Student: The target is a bacterial dinitrogenase iron-molybdenum cofactor biosynthesis domain-containing protein.

Target sequence: MKLCIPTTSDEGLAAPVSGHFGRAPFYSFVDTESGAVDAVPNPGHEAVHPPDLVLGHTPGAVAVRGMGRGAYRRLSERGVRVLATGERDVESTLRAYRAGELKELDESELHAGGHH

Starting antibody Fv: VH: EVKLHQSGAELVNPGASVKISCKAPGYTSTNYLMEWVKQRPGHGLEWIGEIYQALGLINYNEKFKDKATFTADTSSNTAYMQLSSLTSDDSAVYYCAKISRNYWGQGTTVTVSS VL: DIELTQSPSSMYASLGERVTITCKASQDVEYFLNWFQQKPGKSPKTLIYHTFYRADGVPSRFSGSGSGQDYSLIISSLEFEDMGIYYCLQFSGKPKTFGGGTKLELK

Modelled complex:
């Protein structure tokens, strides 16, 4: 399964988690079985909306620190699970995912305004 | 060191077309955004547009929408920009780049003769 | 189009000096701003992407800051190889646009 994590770098398993979904510098897609990572740079909001960029890479889930309501709804409508991560980087987020420790993000916990 | 390899310099007649190639190394993902940039002698840099192969997405700067055409061949890991109806204003150095990855081509000089 | 105004357009600086180059956007670009260096006859080189993040292989003396319409590139201690022209680029709006450049010369 492919897990999407917004990150501040393209350094694979070592890439730090971004506090922003829509303004993240990269989206790191990790194969949850192999641990292989493919980092995709954010091309800017006018190039493609962030949830549509993520959907184009066909993830099964996204792990975020926070997300706007619009992005949440767009991903959820397409069957993508939205998980909360408090972990520092891709590797620790992947480890928490594999252990079943990442909780589903509830819509009531989301930021208004779309760019977080 | 050059991480993207562009086709060589072109000397062409007014009204002709030219097709510039930009080959990425085999280890570079074709999912990454490829951007095209123009630089005229003594001028700054102009963004021509971008192609995002994985999404089927092409964005042109409106200034260049009738001048430039982007294509790509995933089997050869090569992107292309065709410039049509060339005039002297099209004489420039053209770069391909994966800007966020700091991958730049070496540049292709296009000279439109009189 | 979003206009980027770089300041200064040119400058002289001494080895070891702290250098600050600014880029002012005509509207909020929401951190979607890159910095580049270009030496004569060479391709541009990405220094800073997305306001804050050094590209691979860029020395730690380079850093970026800013928000909204106001962004800066900082060289903490100028070295000889830092001579060249510096450009900013915004990728918040379409088309993406470059600043006019800042020429940095050794004093």
């Amino acid at each position: 399964m492919k897990l999407c994590i917004p990150t501040t770098s393209d350094e694979g398993l070592a890439a730090p988690v971004s506090g922003h979904f829509g303004r993240a510098p990269f989206y790191s897609f990790v194969d949850t079985e192999s641990g292989a990572v493919d980092a995709v740079p954010n091309p800017g909001h006018e190039a493609v909306h962030p949830p549509d960029l993520v959907l184009g890479h066909t993830p099964g889930a996204v792990a975020v620190r926070g997300m706007g309501r619009g992005a949440y709804r767009r991903l959820s409508e397409r069957g993508v699970r939205v998980l909360a991560t408090g972990e520092r980087d891709v590797e620790s987020t992947l480890r928490a995912y594999r252990a079943g420790e990442l909780k589903e993000l509830d819509e009531s916990e989301l930021h208004a305004g779309g760019h977080h | 060191e050059v991480k993207l390899h562009q086709s060589g310099a072109e000397l062409v007649n007014p009204g002709a077309s030219v097709k510039i190639s930009c080959k990425a190394p085999g280890y570079t993902s074709t999912n990454y955004l490829m951007e095209w940039v123009k630089q005229r002698p003594g001028h700054g840099l102009e963004w021509i547009g971008e192609i995002y192969q994985a999404l089927g997405l092409i964005n042109y700067n409106e200034k260049f929408k009738d001048k430039a055409t982007f294509t790509a061949d995933t089997s050869s890991n090569t992107a292309y920009m065709q410039l049509s109806s060339l005039t002297s204003d099209d004489s420039a150095v053209y770069y391909c780049a994966k800007i966020s990855r700091n991958y730049w081509g070496q540049g292709t000089t296009v000279t439109v003769s009189s | 189009d979003i206009e980027l105004t770089q300041s200064p357009s040119s400058m002289y600086a001494s080895l070891g000096e702290r250098v600050t180059i600014t880029c002012k956007a005509s509207q909020d670009v929401e951190y979607f701003l890159n910095w580049f260096q270009q030496k004569p006859g060479k391709s541009p080189k990405t220094l800073i992407y997305h306001t804050f993040y050094r590209a691979d292989g860029v020395p730690s003396r380079f850093s970026g800051s800013g928000s909204g319409q106001d962004y800066s590139l900082i060289i903490s201690s100028l070295e000889f190889e830092d001579m060249g022209i510096y450009y900013c680029l915004q990728f918040s709006g379409k088309p993406k646009t470059f600043g006019g450049g800042t020429k940095l010369e050794l004093k």

Tutor: Every structure and outcome we discuss is computed, not measured.

Student: Numbering each chain sequentially, what do heavy-chain Y32L and Y52D do?

Tutor: Y32 hydrogen-bonds to target D38, Y52 to target H57, and both lie against target V40. The variant ranks far worse, with no reliable pose. Both mutations remove a ring and its hydroxyl, so either could be responsible.

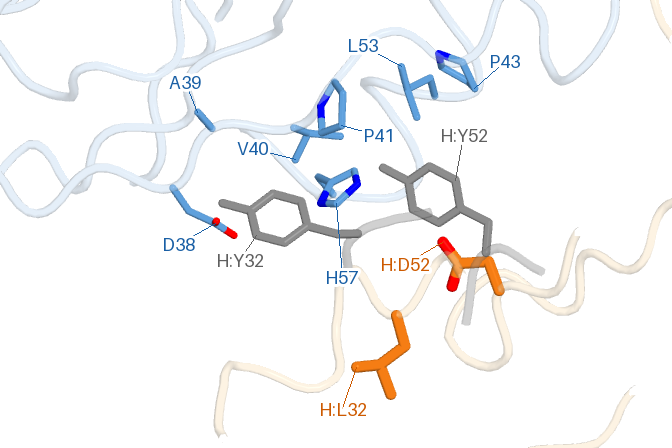
Heavy-chain Y32L and Y52D overlaid on the earlier pose near target D38, V40 and H57, with old side chains gray, new ones orange and target residues blue. Here and below, any dashes link polar atoms that lie close in one sampled model; the text goes by what most predictions agree on, which may be fewer bonds.

Student: What about heavy-chain L57F with light-chain H50S?

Tutor: L57 touches target V48, while H50 meets target P25 and hydrogen-bonds to the backbone of target R23. This falls far behind in the prediction and cannot be placed confidently. Serine may be too short for that bond, or phenylalanine too bulky.

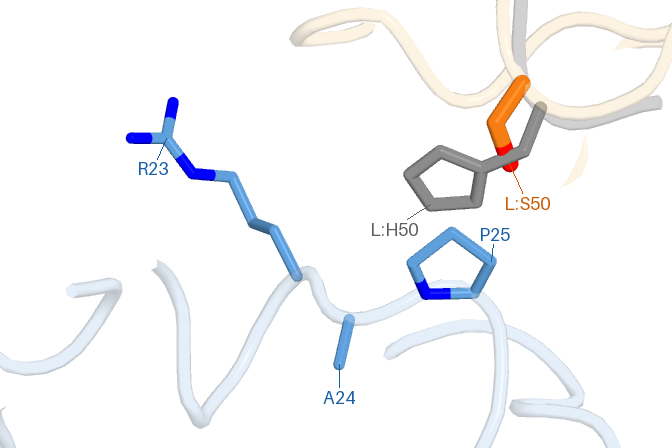
Light-chain H50S overlaid on the earlier pose near target R23 and P25.

Student: And heavy-chain N59Y with light-chain Y53V?

Tutor: N59 only grazes target A47, whereas Y53 rests against target T8 and P25. The pair ranks far worse, leaving the pose uncertain. Losing the ring over the proline is one plausible cause.

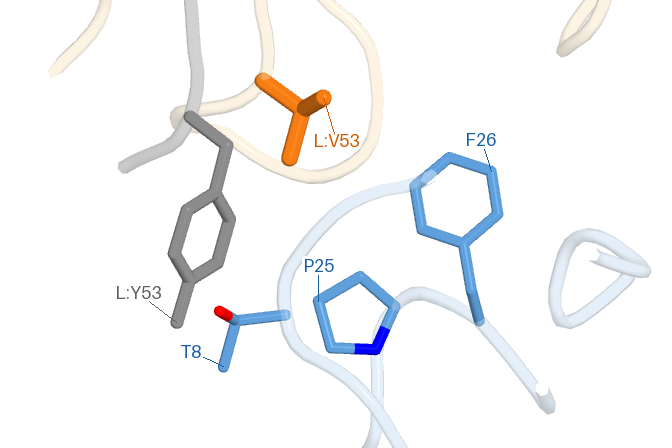
Light-chain Y53V near target T8, P25 and F26.

Student: How do light-chain F91R and G93S fare?

Tutor: F91 covers target P43 and G44, and G93 brushes target E46. The variant comes out far behind, without a dependable pose. Arginine may suit that uncharged loop segment poorly.

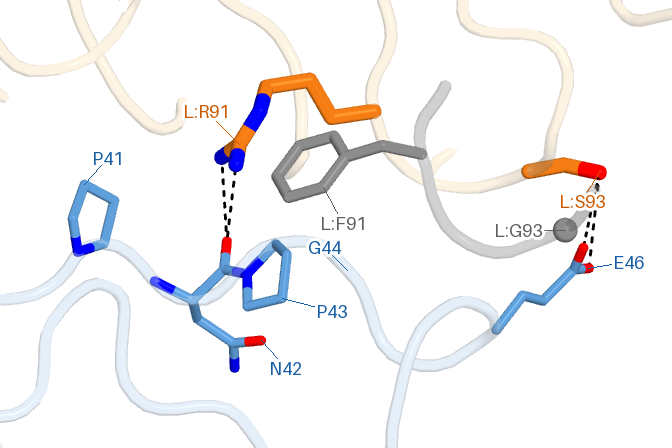
Light-chain F91R and G93S near target P43, G44 and E46.

Student: Light-chain E30 hydrogen-bonds to target H45. What if E30S joins Y53W, over target T8 and P25, in that chain?

Tutor: That ranks worse. W53 keeps those neighbours, but S30 trades the bond for contact with target R23. Light-chain Y49 loses its bond to the target T8 backbone, and light-chain D56 approaches the like-charged target D10. Any of these could contribute.

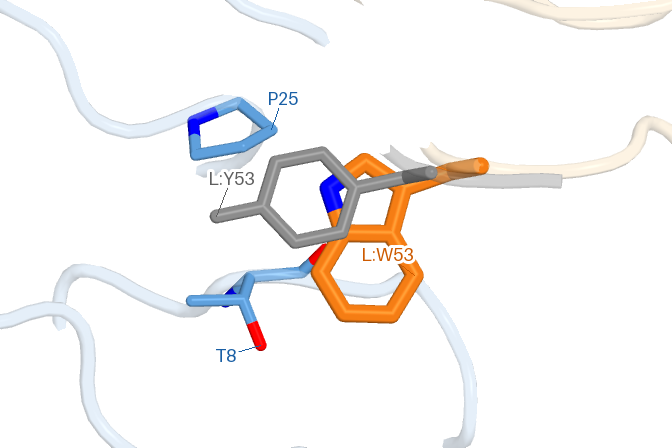
Light-chain Y53W beside target T8 and P25.

Student: What happens with light-chain F32M and F91Y?

Tutor: F32 spans target R23, G44 and H45, next to F91 on target P43 and G44. The ranking is about level, so the starting design stays. M32 retains only H45 and Y91 only G44, perhaps offset by new contacts from heavy-chain Y52 to target H57 and heavy-chain S100 to target F26.

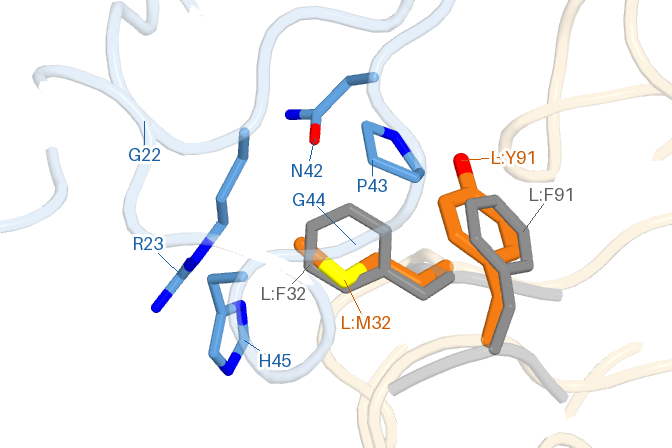
Light-chain F32M and F91Y near target R23, P43, G44 and H45.

Student: And heavy-chain L57M with light-chain Y31W?

Tutor: L57 contacts target V48, and Y31 target R23. This comes out ahead in the prediction and becomes the current lead. M57 reaches both target A47 and V48, W31 stays against R23, and heavy-chain Y52 adds packing with target H57. A flexible nonpolar chain and a broader ring could each help.

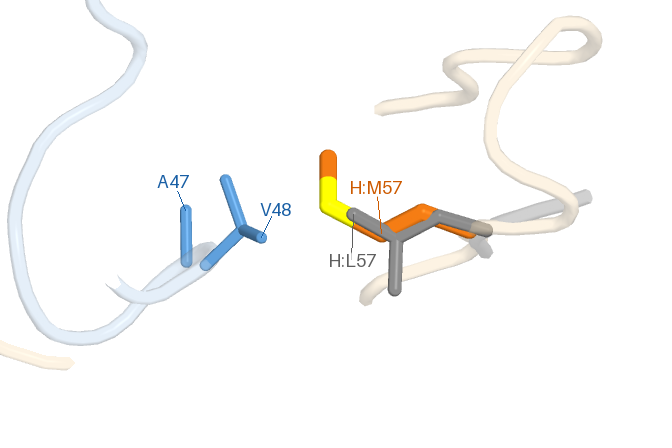
Heavy-chain L57M beside target A47 and V48.

Student: Suppose heavy-chain M57, on that patch, becomes lysine, and light-chain G93, skimming target E46, becomes serine?

Tutor: M57K with G93S ranks worse than the current lead. S93 hydrogen-bonds to E46, but K57 hardly reaches target A47 and V48, and light-chain E30 loses its bond to target H45. A charged tip probably suits the nonpolar patch less well.

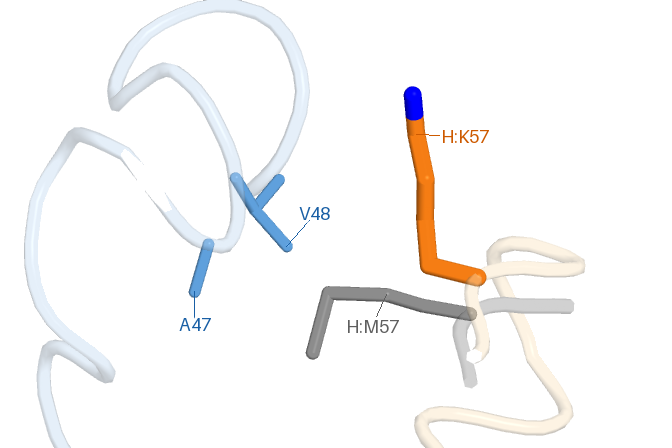
Heavy-chain M57K near target A47 and V48.

Student: What about heavy-chain M57I with light-chain F32Y?

Tutor: M57 covers target A47 and V48, and F32 target R23, G44 and H45. The variant lands far behind. I57 keeps only V48 and Y32 only G44. Heavy-chain R101 loses its salt bridge to target D10, and light-chain E30 and K96 lose bonds to target H45 and P43. The added hydroxyl may crowd the loop, though isoleucine could share the blame.

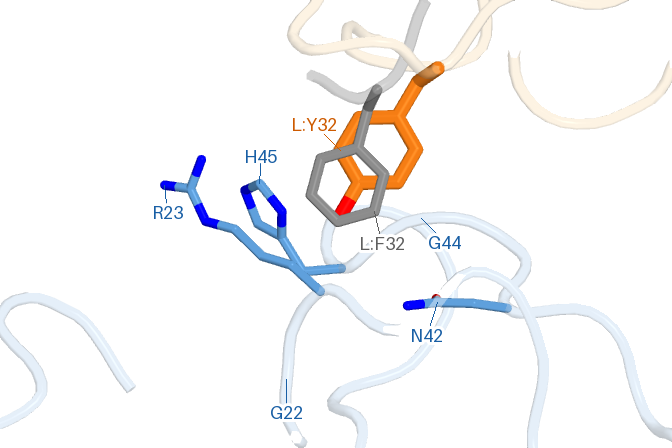
Light-chain F32Y near target R23, G44 and H45.

Student: Light-chain E30 and F32 both meet target H45. How do E30Y and F32L do?

Tutor: They rank far worse, and no trustworthy pose emerges. Removing the carboxylate and the phenyl ring together may leave that histidine poorly held.

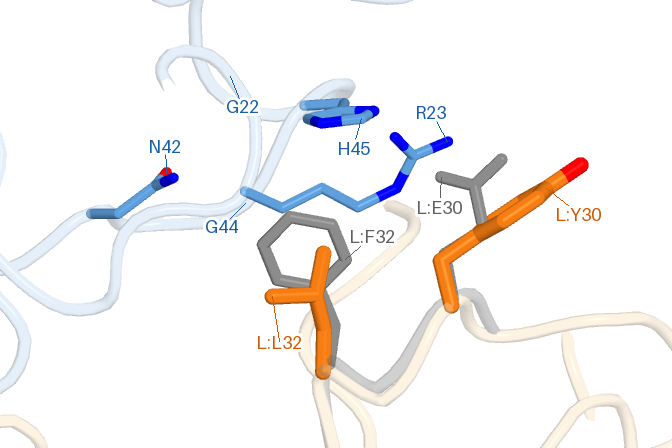
Light-chain E30Y and F32L overlaid on the earlier pose near target R23, G44 and H45.

Student: And heavy-chain Y52T with light-chain Y53S?

Tutor: Y52 touches target L53 and bonds to target H57, while Y53 lies over target T8 and P25. The variant comes out behind, and its pose shifts. T52 has no stable contact, S53 bonds to the T8 backbone, and heavy-chain N31 replaces heavy-chain Y32 at target D38 and V40. The large rings may help hold the orientation.

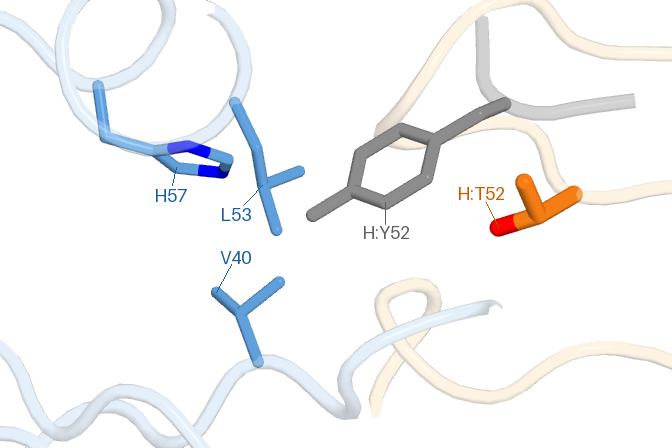
Heavy-chain Y52T near target V40, L53 and H57.

Student: What do heavy-chain Y32W and light-chain F32W give?

Tutor: The tyrosine meets target D38, V40 and H57, and the phenylalanine target R23, G44 and H45. The result ranks far worse. Heavy-chain W32 keeps only H57, losing the D38 bond. Light-chain W32 adds target N42 and a bond to H45, yet light-chain E30 and K96 lose their bonds. Extra bulk seems to displace existing interactions.

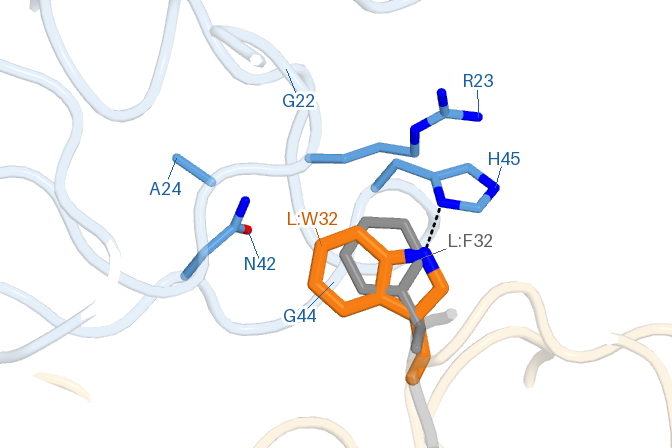
Light-chain F32W near target R23, N42, G44 and H45.

Student: What about heavy-chain S100H with light-chain G93S?

Tutor: S100 only skims target F26 and P41, as G93 does target E46. This ranks better, and both mutations enter the current lead. H100 settles against P41, while S93 and the light-chain K94 backbone hydrogen-bond to E46. Histidine plausibly fills space that serine leaves, though its contribution is not isolated.

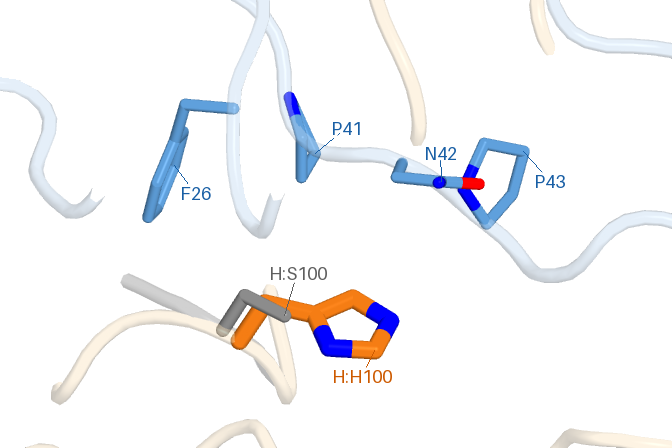
Heavy-chain S100H near target F26 and P41.

Student: How about light-chain F91Y and P95E?

Tutor: In the current lead, F91 touches target P43, and P95 has no lasting target contact. The variant comes out ahead, so both are kept. Y91 covers target P43 and G44, E95 makes no steady contact, and the bonds to target E46 disappear. The contacts do not clearly explain the gain, and F91Y brought none alongside light-chain F32M.

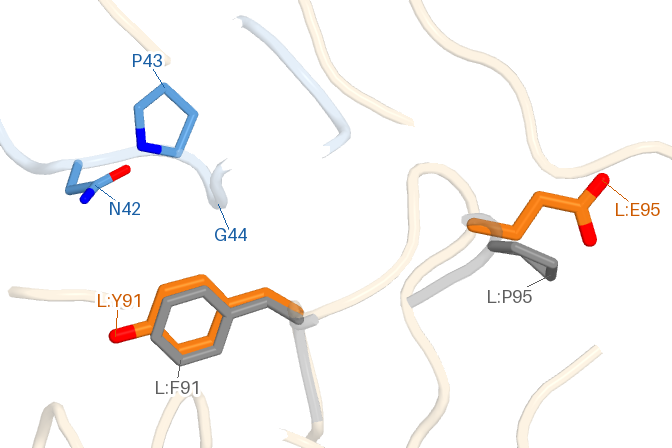
Light-chain F91Y and P95E with target N42, P43 and G44.

Student: And light-chain F32M with S93A?

Tutor: F32 still spans target R23, G44 and H45, and S93 now just brushes target E46. The prediction is essentially unchanged, and the current lead stays. M32 keeps R23 and H45, A93 grazes E46, and light-chain W31 loses R23. Methionine appears tolerable here, and the serine hydroxyl dispensable.

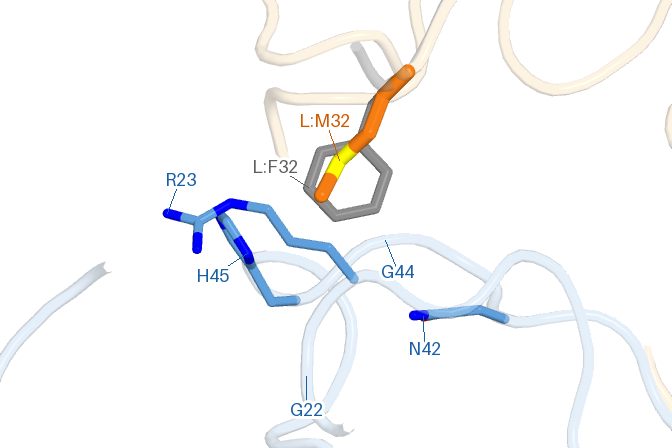
Light-chain F32M near target R23, G44 and H45.

Student: What do heavy-chain H100Y and light-chain Y53K do?

Tutor: H100 sits against target P41, and Y53 against target T8 and P25. Together the mutations rank worse. Y100 adds target F26, but heavy-chain R101 loses packing with target D10 and F26 and its bond to the target A39 backbone. K53 moves to target S9. Tyrosine may crowd the arginine, while lysine leaves the proline less covered.

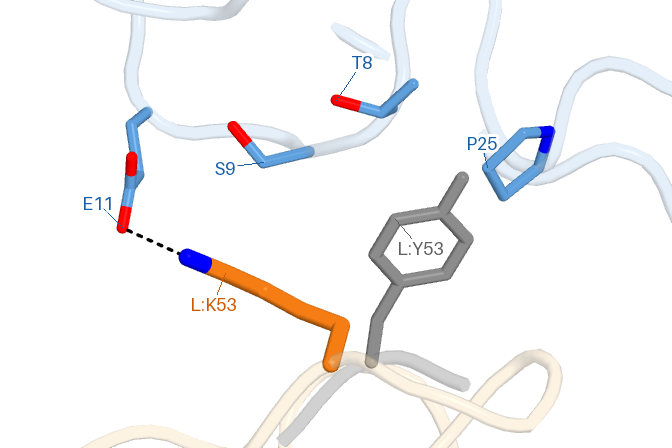
Light-chain Y53K near target T8, S9 and P25.

Student: What about heavy-chain Y32N with light-chain Y49L?

Tutor: Y32 bonds to target D38 and meets target V40 and H57. Y49, a framework residue, bonds to the target T8 backbone and covers target P25 and F26. The variant falls far behind. N32 merely grazes target P41, L49 scarcely reaches F26, and heavy-chain R101 loses packing. Both replacements seem too short to do a tyrosine's work.

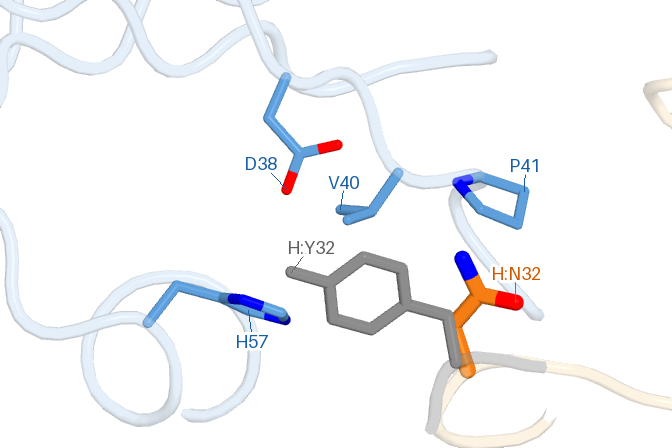
Heavy-chain Y32N near target D38, V40, P41 and H57.

Student: And heavy-chain Y32S with light-chain S93K?

Tutor: Y32 holds target D38, V40 and H57, while S93 has only slight contact with target E46. This ranks far worse. K93 forms a salt bridge to E46, but S32 loses steady contact, and heavy-chain R101 leaves target F26. The new charge pair apparently cannot make up for the tyrosine.

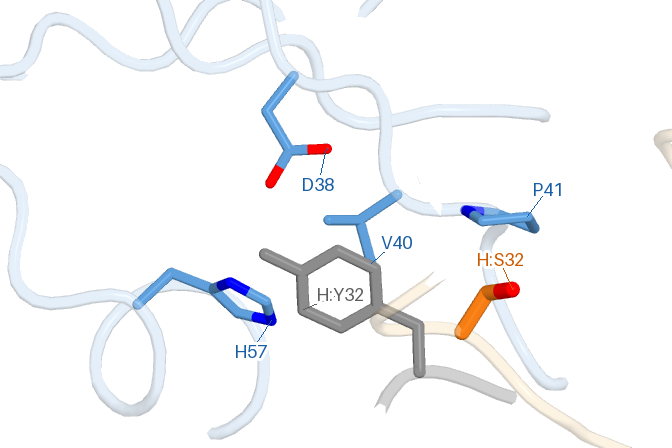
Heavy-chain Y32S near target D38, V40, P41 and H57.

Student: Which design is best overall?

Tutor: The one carrying heavy-chain L57M and S100H with light-chain Y31W, F91Y, G93S and P95E. It ranks far better than the start, with a confidently predicted interface.

Final sequence: VH: EVKLHQSGAELVNPGASVKISCKAPGYTSTNYLMEWVKQRPGHGLEWIGEIYQALGMINYNEKFKDKATFTADTSSNTAYMQLSSLTSDDSAVYYCAKIHRNYWGQGTTVTVSS VL: DIELTQSPSSMYASLGERVTITCKASQDVEWFLNWFQQKPGKSPKTLIYHTFYRADGVPSRFSGSGSGQDYSLIISSLEFEDMGIYYCLQYSSKEKTFGGGTKLELK

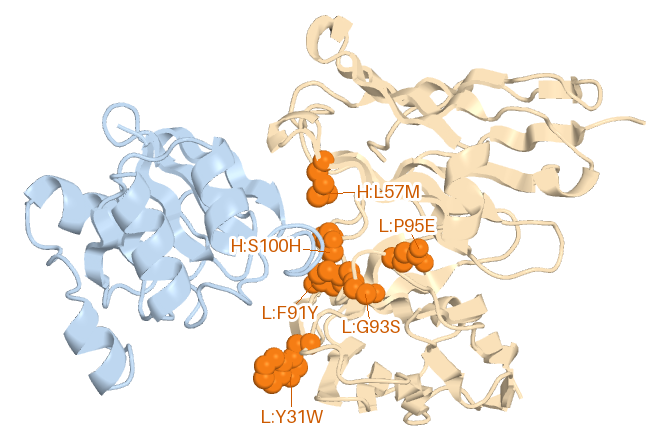
The final complex, with the target pale blue, the binder pale orange and side chains that differ from the start as orange spheres.

Student: So what does this target want from a binder?

Tutor: The predictions favor tyrosines that both pack and hydrogen-bond: heavy-chain Y32 at target D38, heavy-chain Y52 at target H57, and light-chain Y49 at the target T8 backbone. Light-chain H50 and Y53 add rings over target P25. The favored charges are heavy-chain R101 against target D10 and light-chain E30 between target R23 and H45.

Nonpolar heavy-chain L55 and M57 suit the region around target V48, and heavy-chain H100 suits target P41. In the light chain, W31 meets target R23, phenylalanine or methionine at 32 meets target H45, and an aromatic at 91 covers target P43, whose backbone bonds to light-chain K96.

Since mutations come in pairs, individual effects remain inferences. Still, the predictions argue against replacing those tyrosines, enlarging light-chain F32, putting positive charge at heavy-chain 57 or light-chain 91, or giving up central contacts for a bond to target E46.